The target is the Mxe GyrA intein from Mycobacterium xenopi: AITGDALVALPEGESVRIADIVPGARPNSDNAIDLKVLDRHGNPVLADRLFHSGEHPVYTVRTVEGLRVTGTANHPLLCLVDVAGVPTLLWKLIDEIKPGDYAVIQRSAFSVDCAGFARGKPEFAPTTYTVGVPGLVRFLEAHHRDPDAQAIADELTDGRFYYAKVASVTDAGVQPVYSLRVDACDAAFITNGFVSHNTEAP

The starting binder is a nanobody, numbered sequentially along its chain: QVQLQESGGGLVQAGGSLRLSCAASGYTSSIIFLGWYRQAPGKEREFVAAIIFGDFARYADSVKGRFTISRDNAKNTVYLQMNSLKPEDTAVYYCAAIMRFRFPRMYWGQGTQVTVSS

Structure prediction before any mutation:
């Protein structure tokens, strides 16, 4: 779950604070909604529930660029992870995220805060995780009949992603938290540019 | 819920052997990664060995030729045979898994202590 100030990406460049999706939602409530949100590829998907989970301990994930999202320890964010020498997109819970990790940012659908500077805009310096062509080719040759290996490679080459290095994960006290249910197979939505997962995650 | 249960840790003299096992349960889809990481005191968790995509073994350079990973697919259990153990192999060994379903992530066991005395 995430704090109410998080901006959920909507179609056509729009956004909404997650606390404002159901104004006056009661703590510990499950609210039916009908809202188009963007998935991790920037495609419209249906969000059909908003949850107000009451007050919980939260932590702020902050990138080197000053991008941030605040959520519960069990809130999943999409990350770029090195798995046995293979760069892979995996969900990490906020309590598993450490400085030096890479968070996935959806480049077309975010609101940003600069790295603690009062007047700066976040700098979208292109940071590409460069998977060397020979390394990716050798990986695909070894696993060319495996659809999971092909799906990993396809996601890494999606030009809509920016891989932001995590600078810190800090205690942000106890705050009201919210989550969405997204009716899509990937079950993802965009919060402050970060790729968040549906509440049906572990 | 996915659960990973490690066993086989303990104390051994340098040059000795241990066999770790990890049983995976509570999954509803295929396991695409099943293996081992380790963490020594004051160090970051590091990769040791894994079976990926059900049949491809990978090893960290520091353990190649000494450690062997194998899998019992019928039980979804992975084994780490550790031979020629050195004091620098002393660590907590964690089982780790990735499942193929809509929420791919690394699942972790609770860890098992391996101590290699000189």
């Amino acid at each position: 779950a995430i704090t109410g100030d998080a901006l959920v990406a909507l179609p056509e460049g729009e956004s909404v604070r997650i606390a404002d999706i159901v104004p006056g939602a009661r703590p510990n409530s499950d609210n039916a909604i009908d809202l188009k949100v963007l998935d991790r590829h920037g495609n419209p998907v249906l969000a059909d529930r908003l949850f107000h989970s009451g007050e919980h301990p939260v932590y702020t994930v902050r990138t080197v660029e000053g991008l941030r999202v605040t959520g519960t320890a069990n809130h999943p964010l999409l990350c770029l992870v090195d798995v046995a020498g293979v760069p892979t997109l995996l969900w990490k819970l906020i309590d598993e995220i450490k400085p030096g990790d890479y968070a996935v940012i959806q480049r077309s659908a975010f609101s940003v805060d600069c790295a603690g500077f009062a007047r700066g805009k976040p700098e979208f310096a292109p940071t590409t995780y460069t998977v060397g062509v020979p390394g990716l080719v050798r990986f695909l040759e070894a696993h060319h009949r495996d659809p999971d290996a092909q799906a990993i490679a396809d996601e890494l080459t999606d030009g809509r992603f920016y891989y932001a290095k995590v600078a810190s994960v800090t205690d942000a006290g106890v705050q009201p938290v919210y989550s969405l249910r997204v009716d899509a197979c990937d079950a993802a939505f965009i919060t402050n540019g970060f790729v968040s997962h549906n509440t049906e995650a572990p | 819920q996915v659960q990973l249960q490690e066993s086989g840790g303990g104390l051994v003299q340098a040059g000795g052997s241990l066999r770790l096992s990890c049983a995976a349960s509570g999954y509803t889809s295929s396991i695409i990664f099943l293996g081992w990481y380790r963490q020594a005191p004051g160090k970051e968790r590091e990769f040791v060995a894994a079976i990926i995509f059900g049949d491809f073994a990978r090893y960290a350079d520091s353990v190649k030729g000494r450690f062997t990973i194998s899998r019992d697919n019928a039980k979804n259990t992975v084994y780490l045979q550790m031979n020629s153990l050195k004091p620098e192999d002393t660590a907590v060994y964690y089982c780790a898994a990735i499942m193929r379903f809509r929420f791919p992530r690394m699942y972790w066991g609770q860890g098992t202590q391996v101590t290699v005395s000189s």

The site on the target combines helical residues (F139, D148, A149, I152), strand residues (V83, L90, W91) and loop residues (A84, H143, D146). All structures and binding effects here are a model's predictions, not measurements.

Binder F53, in CDR2, lies against target F139, D146, D148, A149 and I152. What is your verdict on F53Y: tighter, looser or the same binding?

Prediction: Looser. The model cannot place the mutant reliably. The added hydroxyl may be hard to accommodate in this partly nonpolar patch.

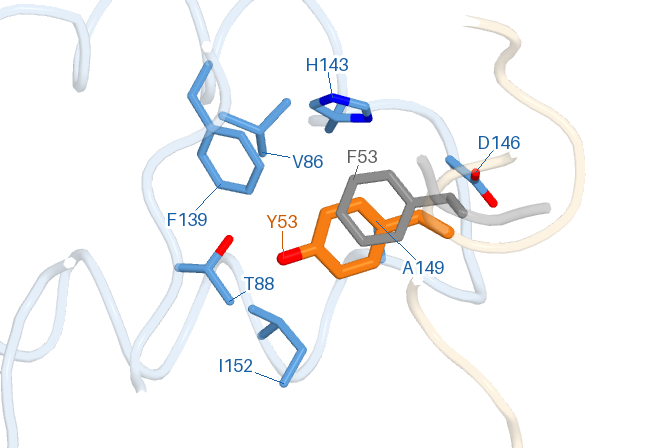
F53Y near target F139, H143, D146 and I152, with the old side chain gray, the new one orange and target residues blue. The close-ups each come from a single predicted structure, whose polar contacts are dashed; the text follows the consensus of the predictions, so the two can differ.

Binder R58, in CDR2, touches target A84 and hydrogen-bonds to its backbone. Could you say whether R58N tends to improve or spoil binding?

Prediction: It tends to spoil it. No dependable pose emerges. Asparagine can donate hydrogen bonds, but probably lacks arginine's reach.

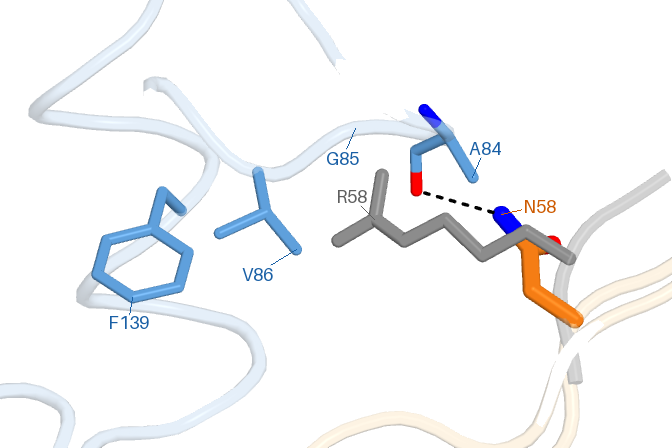
R58N beside target A84, G85, V86 and F139.

Binder I32 in CDR1 and R100 in CDR3 both touch target D148, R100 through a salt bridge. Does pairing I32L with R100T weaken the interaction?

Prediction: Yes, it weakens it. The pose becomes uncertain. Threonine cannot form the salt bridge, though either change could be responsible.

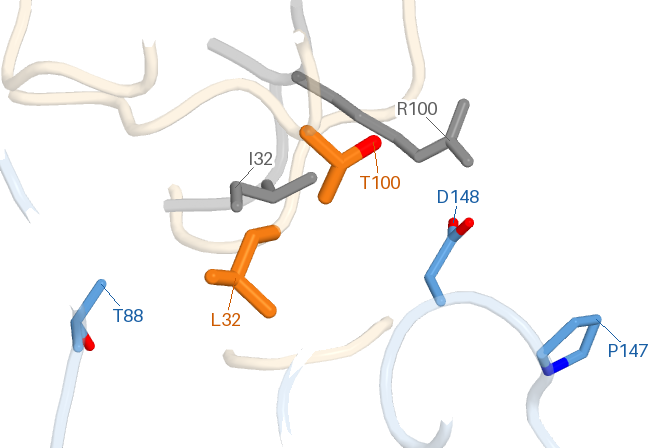
I32L and R100T with target T88, P147 and D148.

Binder F56 rests on target H143, while P104, in CDR3, meets target W91 through packing and a backbone hydrogen bond. How would binding shift with F56N and P104F?

Prediction: It would probably strengthen, making this the best design so far. The binder repositions. N56 has no lasting contact, while F104 touches target A151 and I152 and makes a backbone hydrogen bond to E155. Binder E44 gains a salt bridge to target K98, and binder R100 loses its bridge to D148. Replacing proline may let CDR3 reach the helix, but this mutant cannot separate the two changes.

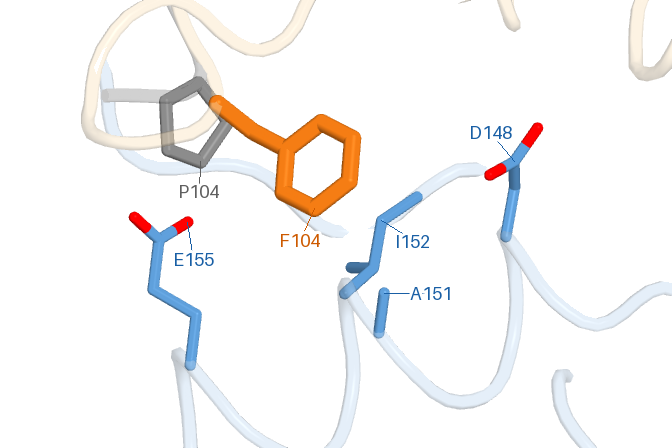
P104F near target D148, A151, I152 and E155, with the old binder laid onto the new pose.

With both changes kept, binder R58 still bonds to the backbone of target A84, and F104 leans on target A151 and I152. Is binding worse or better with R58Y and F104Y?

Prediction: Much worse. The model finds no convincing placement. Losing arginine's bond or bringing a hydroxyl to a nonpolar contact could each explain it.

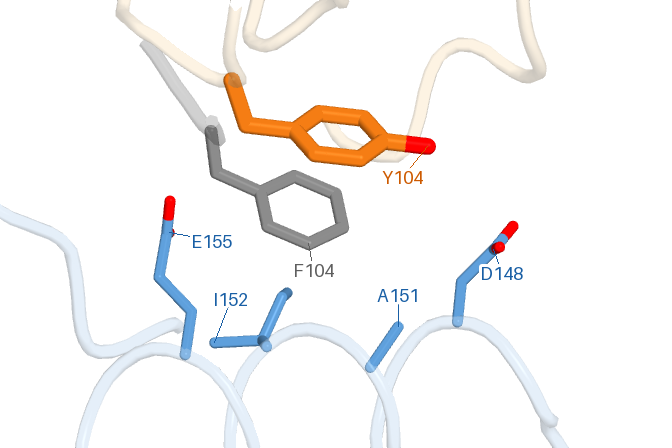
F104Y by target A151, I152 and E155, with the mutant laid onto the earlier pose.

Binder F53 now contacts target F139, H143, D146, D148 and A149. In this setting, does F53Y give tighter, looser or the same binding?

Prediction: Much looser. The docking is again unreliable, suggesting that the shifted pose is no more welcoming to a larger, more polar ring.

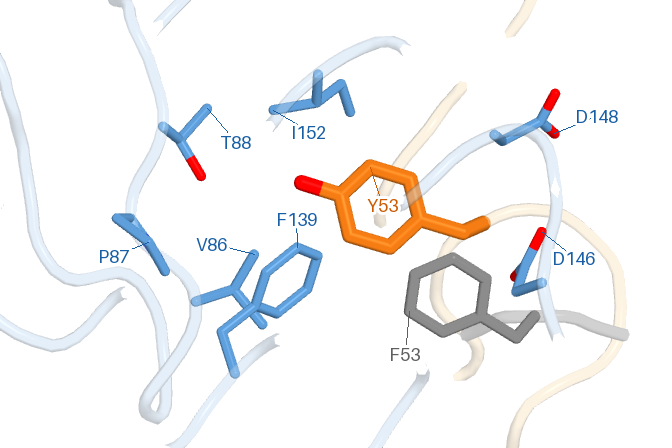
F53Y among target V86, F139, D146, D148 and I152.

Binder S30, in CDR1, hydrogen-bonds to target D148, and binder I98, in CDR3, sits against target V83 and T88. Would you expect S30M with I98E to improve or spoil binding?

Prediction: They tend to spoil it badly. No trustworthy pose remains. Methionine removes the hydroxyl, and glutamate brings charge next to a valine, so both are plausible culprits.

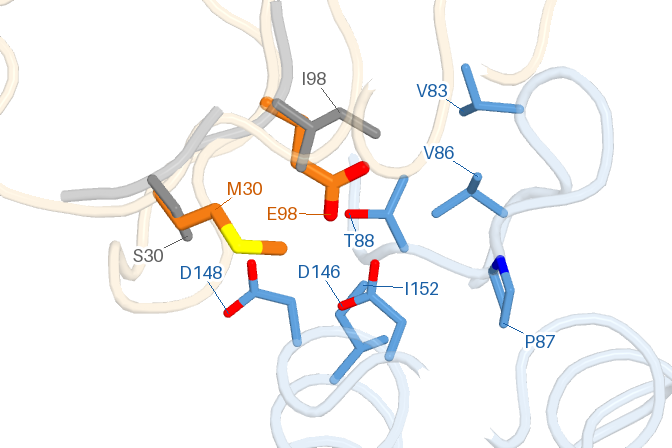
S30M and I98E near target V83, T88 and D148, with the mutant laid onto the earlier pose.

Binder F53 occupies the patch around target F139, and binder F104 covers target A151 and I152. Do F53K and F104H together weaken the interaction?

Prediction: Yes, greatly. The binder's position is left unresolved. Although target D146 and D148 might seem to invite lysine, both changes make nonpolar contacts more polar, which may be the cost.

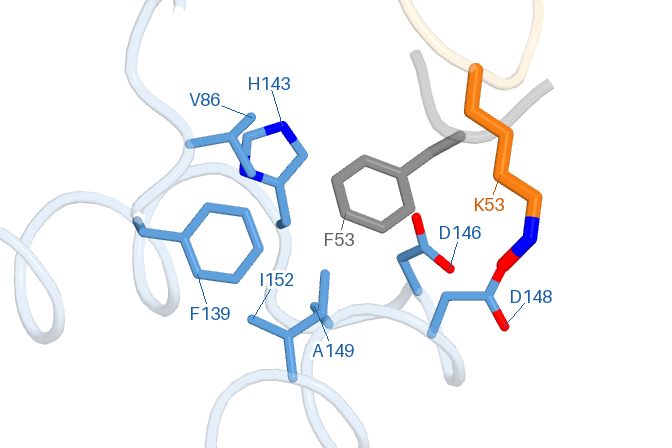
F53K among target F139, H143, D146 and D148.

Binder I52 touches target V86, next to binder F53 and its contacts around target F139. How would binding shift if the binder took on I52T and F53Y?

Prediction: It would likely weaken sharply. The model settles on no clear arrangement. F53Y alone already does this, so little can be learned about threonine.

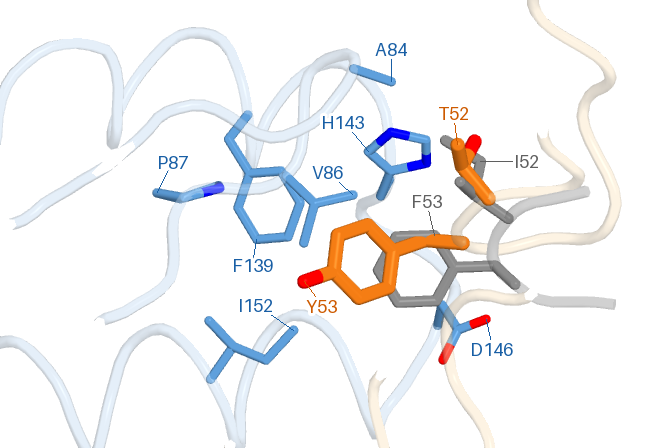
I52T and F53Y near target V86, F139 and H143, with the mutant laid onto the earlier pose.

Binder F103, in CDR3, lies against target R40 and D186, while binder R58 bonds to target A84. Is binding worse or better with R58W and F103Y?

Prediction: Much worse. The complex is poorly defined. Every replacement of R58 so far has fared badly, which hints that arginine matters, although F103Y may contribute here.

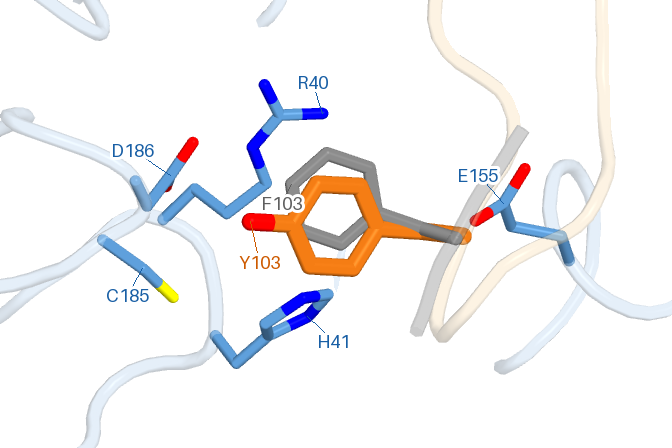
F103Y by target R40, H41 and D186, with the mutant laid onto the earlier pose.

Binder S30 offers its hydrogen bond to target D148, and binder F103 spans target R40 and D186. What is your verdict on S30P with F103L: tighter, looser or the same?

Prediction: Looser. P30 only grazes D148, L103 keeps R40 but not D186, and binder F104 loses its backbone bond to target E155. These losses probably add up, though neither change is tested alone.

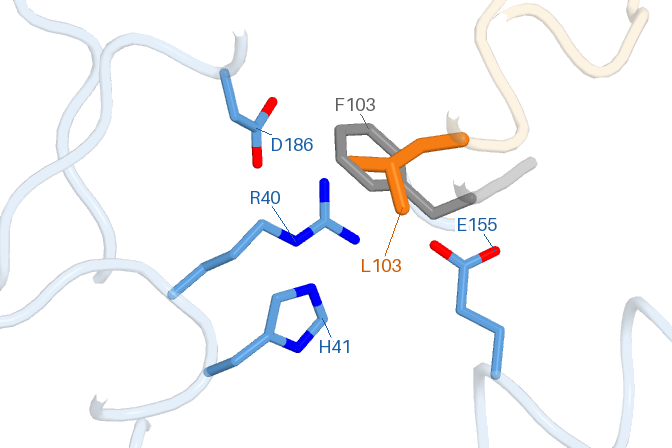
F103L beside target R40, H41, E155 and D186.

Binder F33, in CDR1, rests on target V83. Could you say whether F33I tends to improve or spoil binding?

Prediction: It tends to spoil it. I33 keeps V83 and adds target V86, and binder I52 and I98 gain contacts too. However, binder S30, I32 and F104 lose contacts with target D148, I152 and A151, respectively. The ring may help hold the binder against that helix.

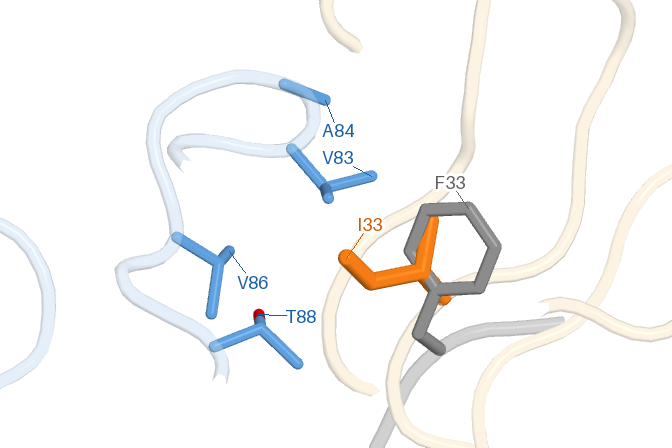
F33I with target V83, A84, V86 and T88.

Binder N56 has no persistent partner on the target. Does N56F, which restores the starting residue, weaken the interaction?

Prediction: Yes, it weakens it. F56 regains its contact with target H143, so the contacts do not explain the loss. The reversal does show that asparagine is favored in its own right when F104 is present.

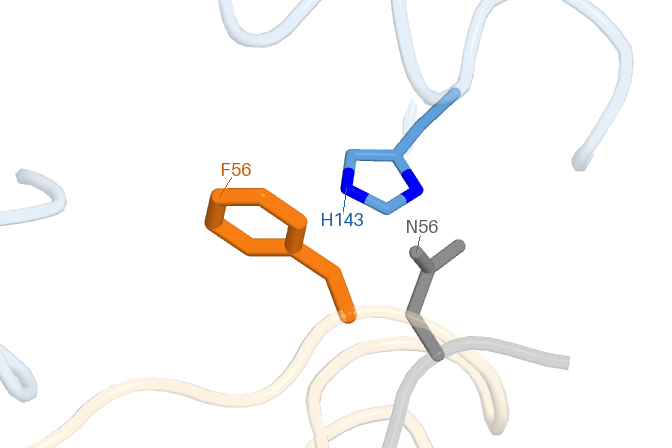
N56F next to target H143.

Binder F104 touches target A151 and I152, with a backbone bond to E155. How would binding shift with F104L?

Prediction: It would likely weaken. The model is unsure where the mutant sits. Leucine is also nonpolar, so the size and flat shape of phenylalanine probably matter.

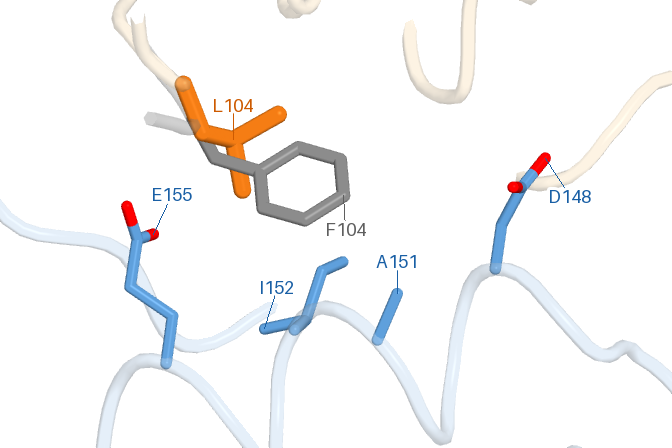
F104L near target A151, I152 and E155, with the mutant laid onto the earlier pose.

Binder F53 is surrounded by target F139, H143, D146, D148 and A149. Is binding worse or better with F53L?

Prediction: Much better, and this becomes the best design so far. L53 keeps F139, H143 and D148 as the pose shifts. Binder N56 now touches target H143, R58 hydrogen-bonds to it, and I98 reaches target L90. Binder E44 loses its salt bridge, and F104 leaves target A151. A smaller side chain that stays nonpolar may let CDR2 seat more snugly, which also fits the poor showing of tyrosine and lysine.

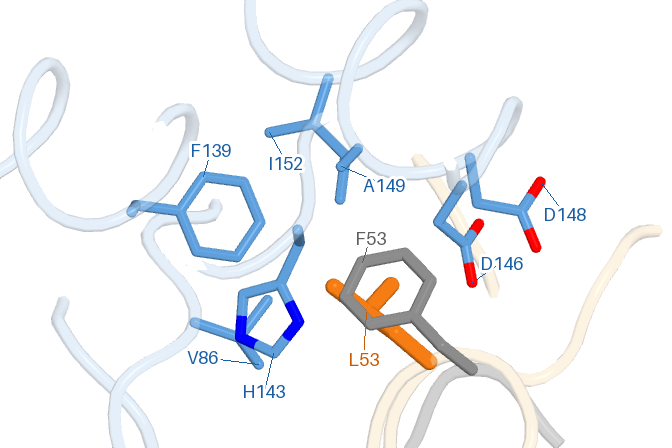
F53L among target F139, H143, D146 and D148.

With L53 kept, binder F33 contacts target V83 and A84. What is your verdict on F33P: tighter, looser or the same binding?

Prediction: Much looser. The predicted pose is no longer credible. Proline, like isoleucine, removes the aromatic ring, and it may also distort CDR1.

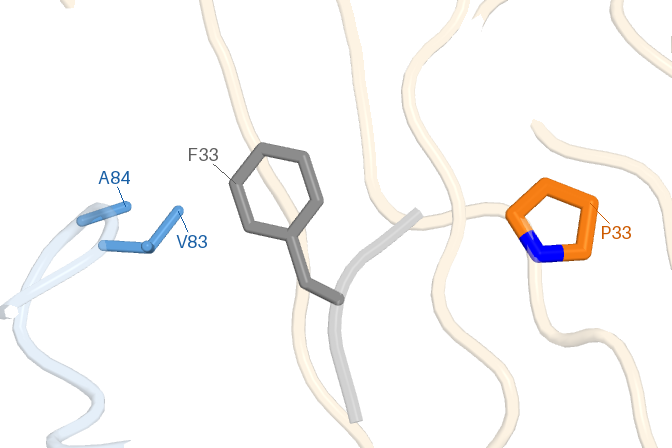
F33P by target V83 and A84, with the mutant laid onto the earlier pose.

The best design overall carries F53L, F56N and P104F: QVQLQESGGGLVQAGGSLRLSCAASGYTSSIIFLGWYRQAPGKEREFVAAIILGDNARYADSVKGRFTISRDNAKNTVYLQMNSLKPEDTAVYYCAAIMRFRFFRMYWGQGTQVTVSS

Its interface is modelled with confidence, and it is predicted to bind much better than the start.

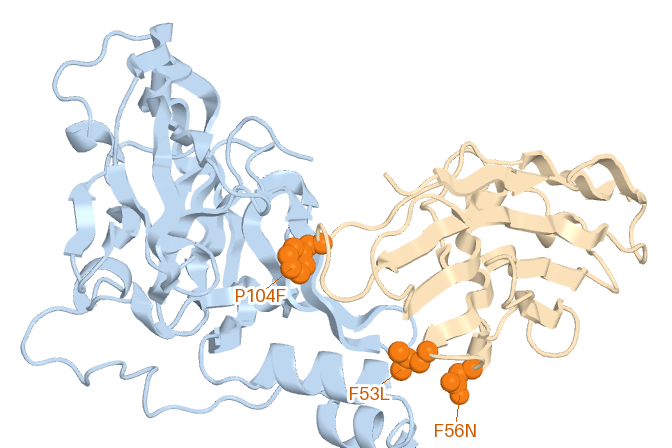
The final complex, with the target pale blue, the binder pale orange and the changed side chains as orange spheres.

On this target, the predictions favor nonpolar packing supported by a few polar anchors. In CDR2, they favor compact, nonpolar L53 against target F139 and H143, asparagine over phenylalanine at binder 56, and long R58 touching target A84 and bonding to H143. Target D148 takes a hydrogen bond from binder S30 and a salt bridge from R100, though neither residue is changed alone.

The target's strands suit hydrophobic partners: binder F33 on V83, and binder I98 on V83 and L90. In the final pose, binder F104 lies against target R40, L78, L89, L90 and W91, bonding backbone to backbone with W91. Binder F101, never varied, covers target L89, I152, E155 and L156.

The predictions argue against tyrosine at binder 53, giving up the ring at 33 or 104, and shortening R58. With less certainty, since the evidence comes from paired changes, they also discourage charge at binder 53 or 98, polar rings at 104, and removing the partners of target D148.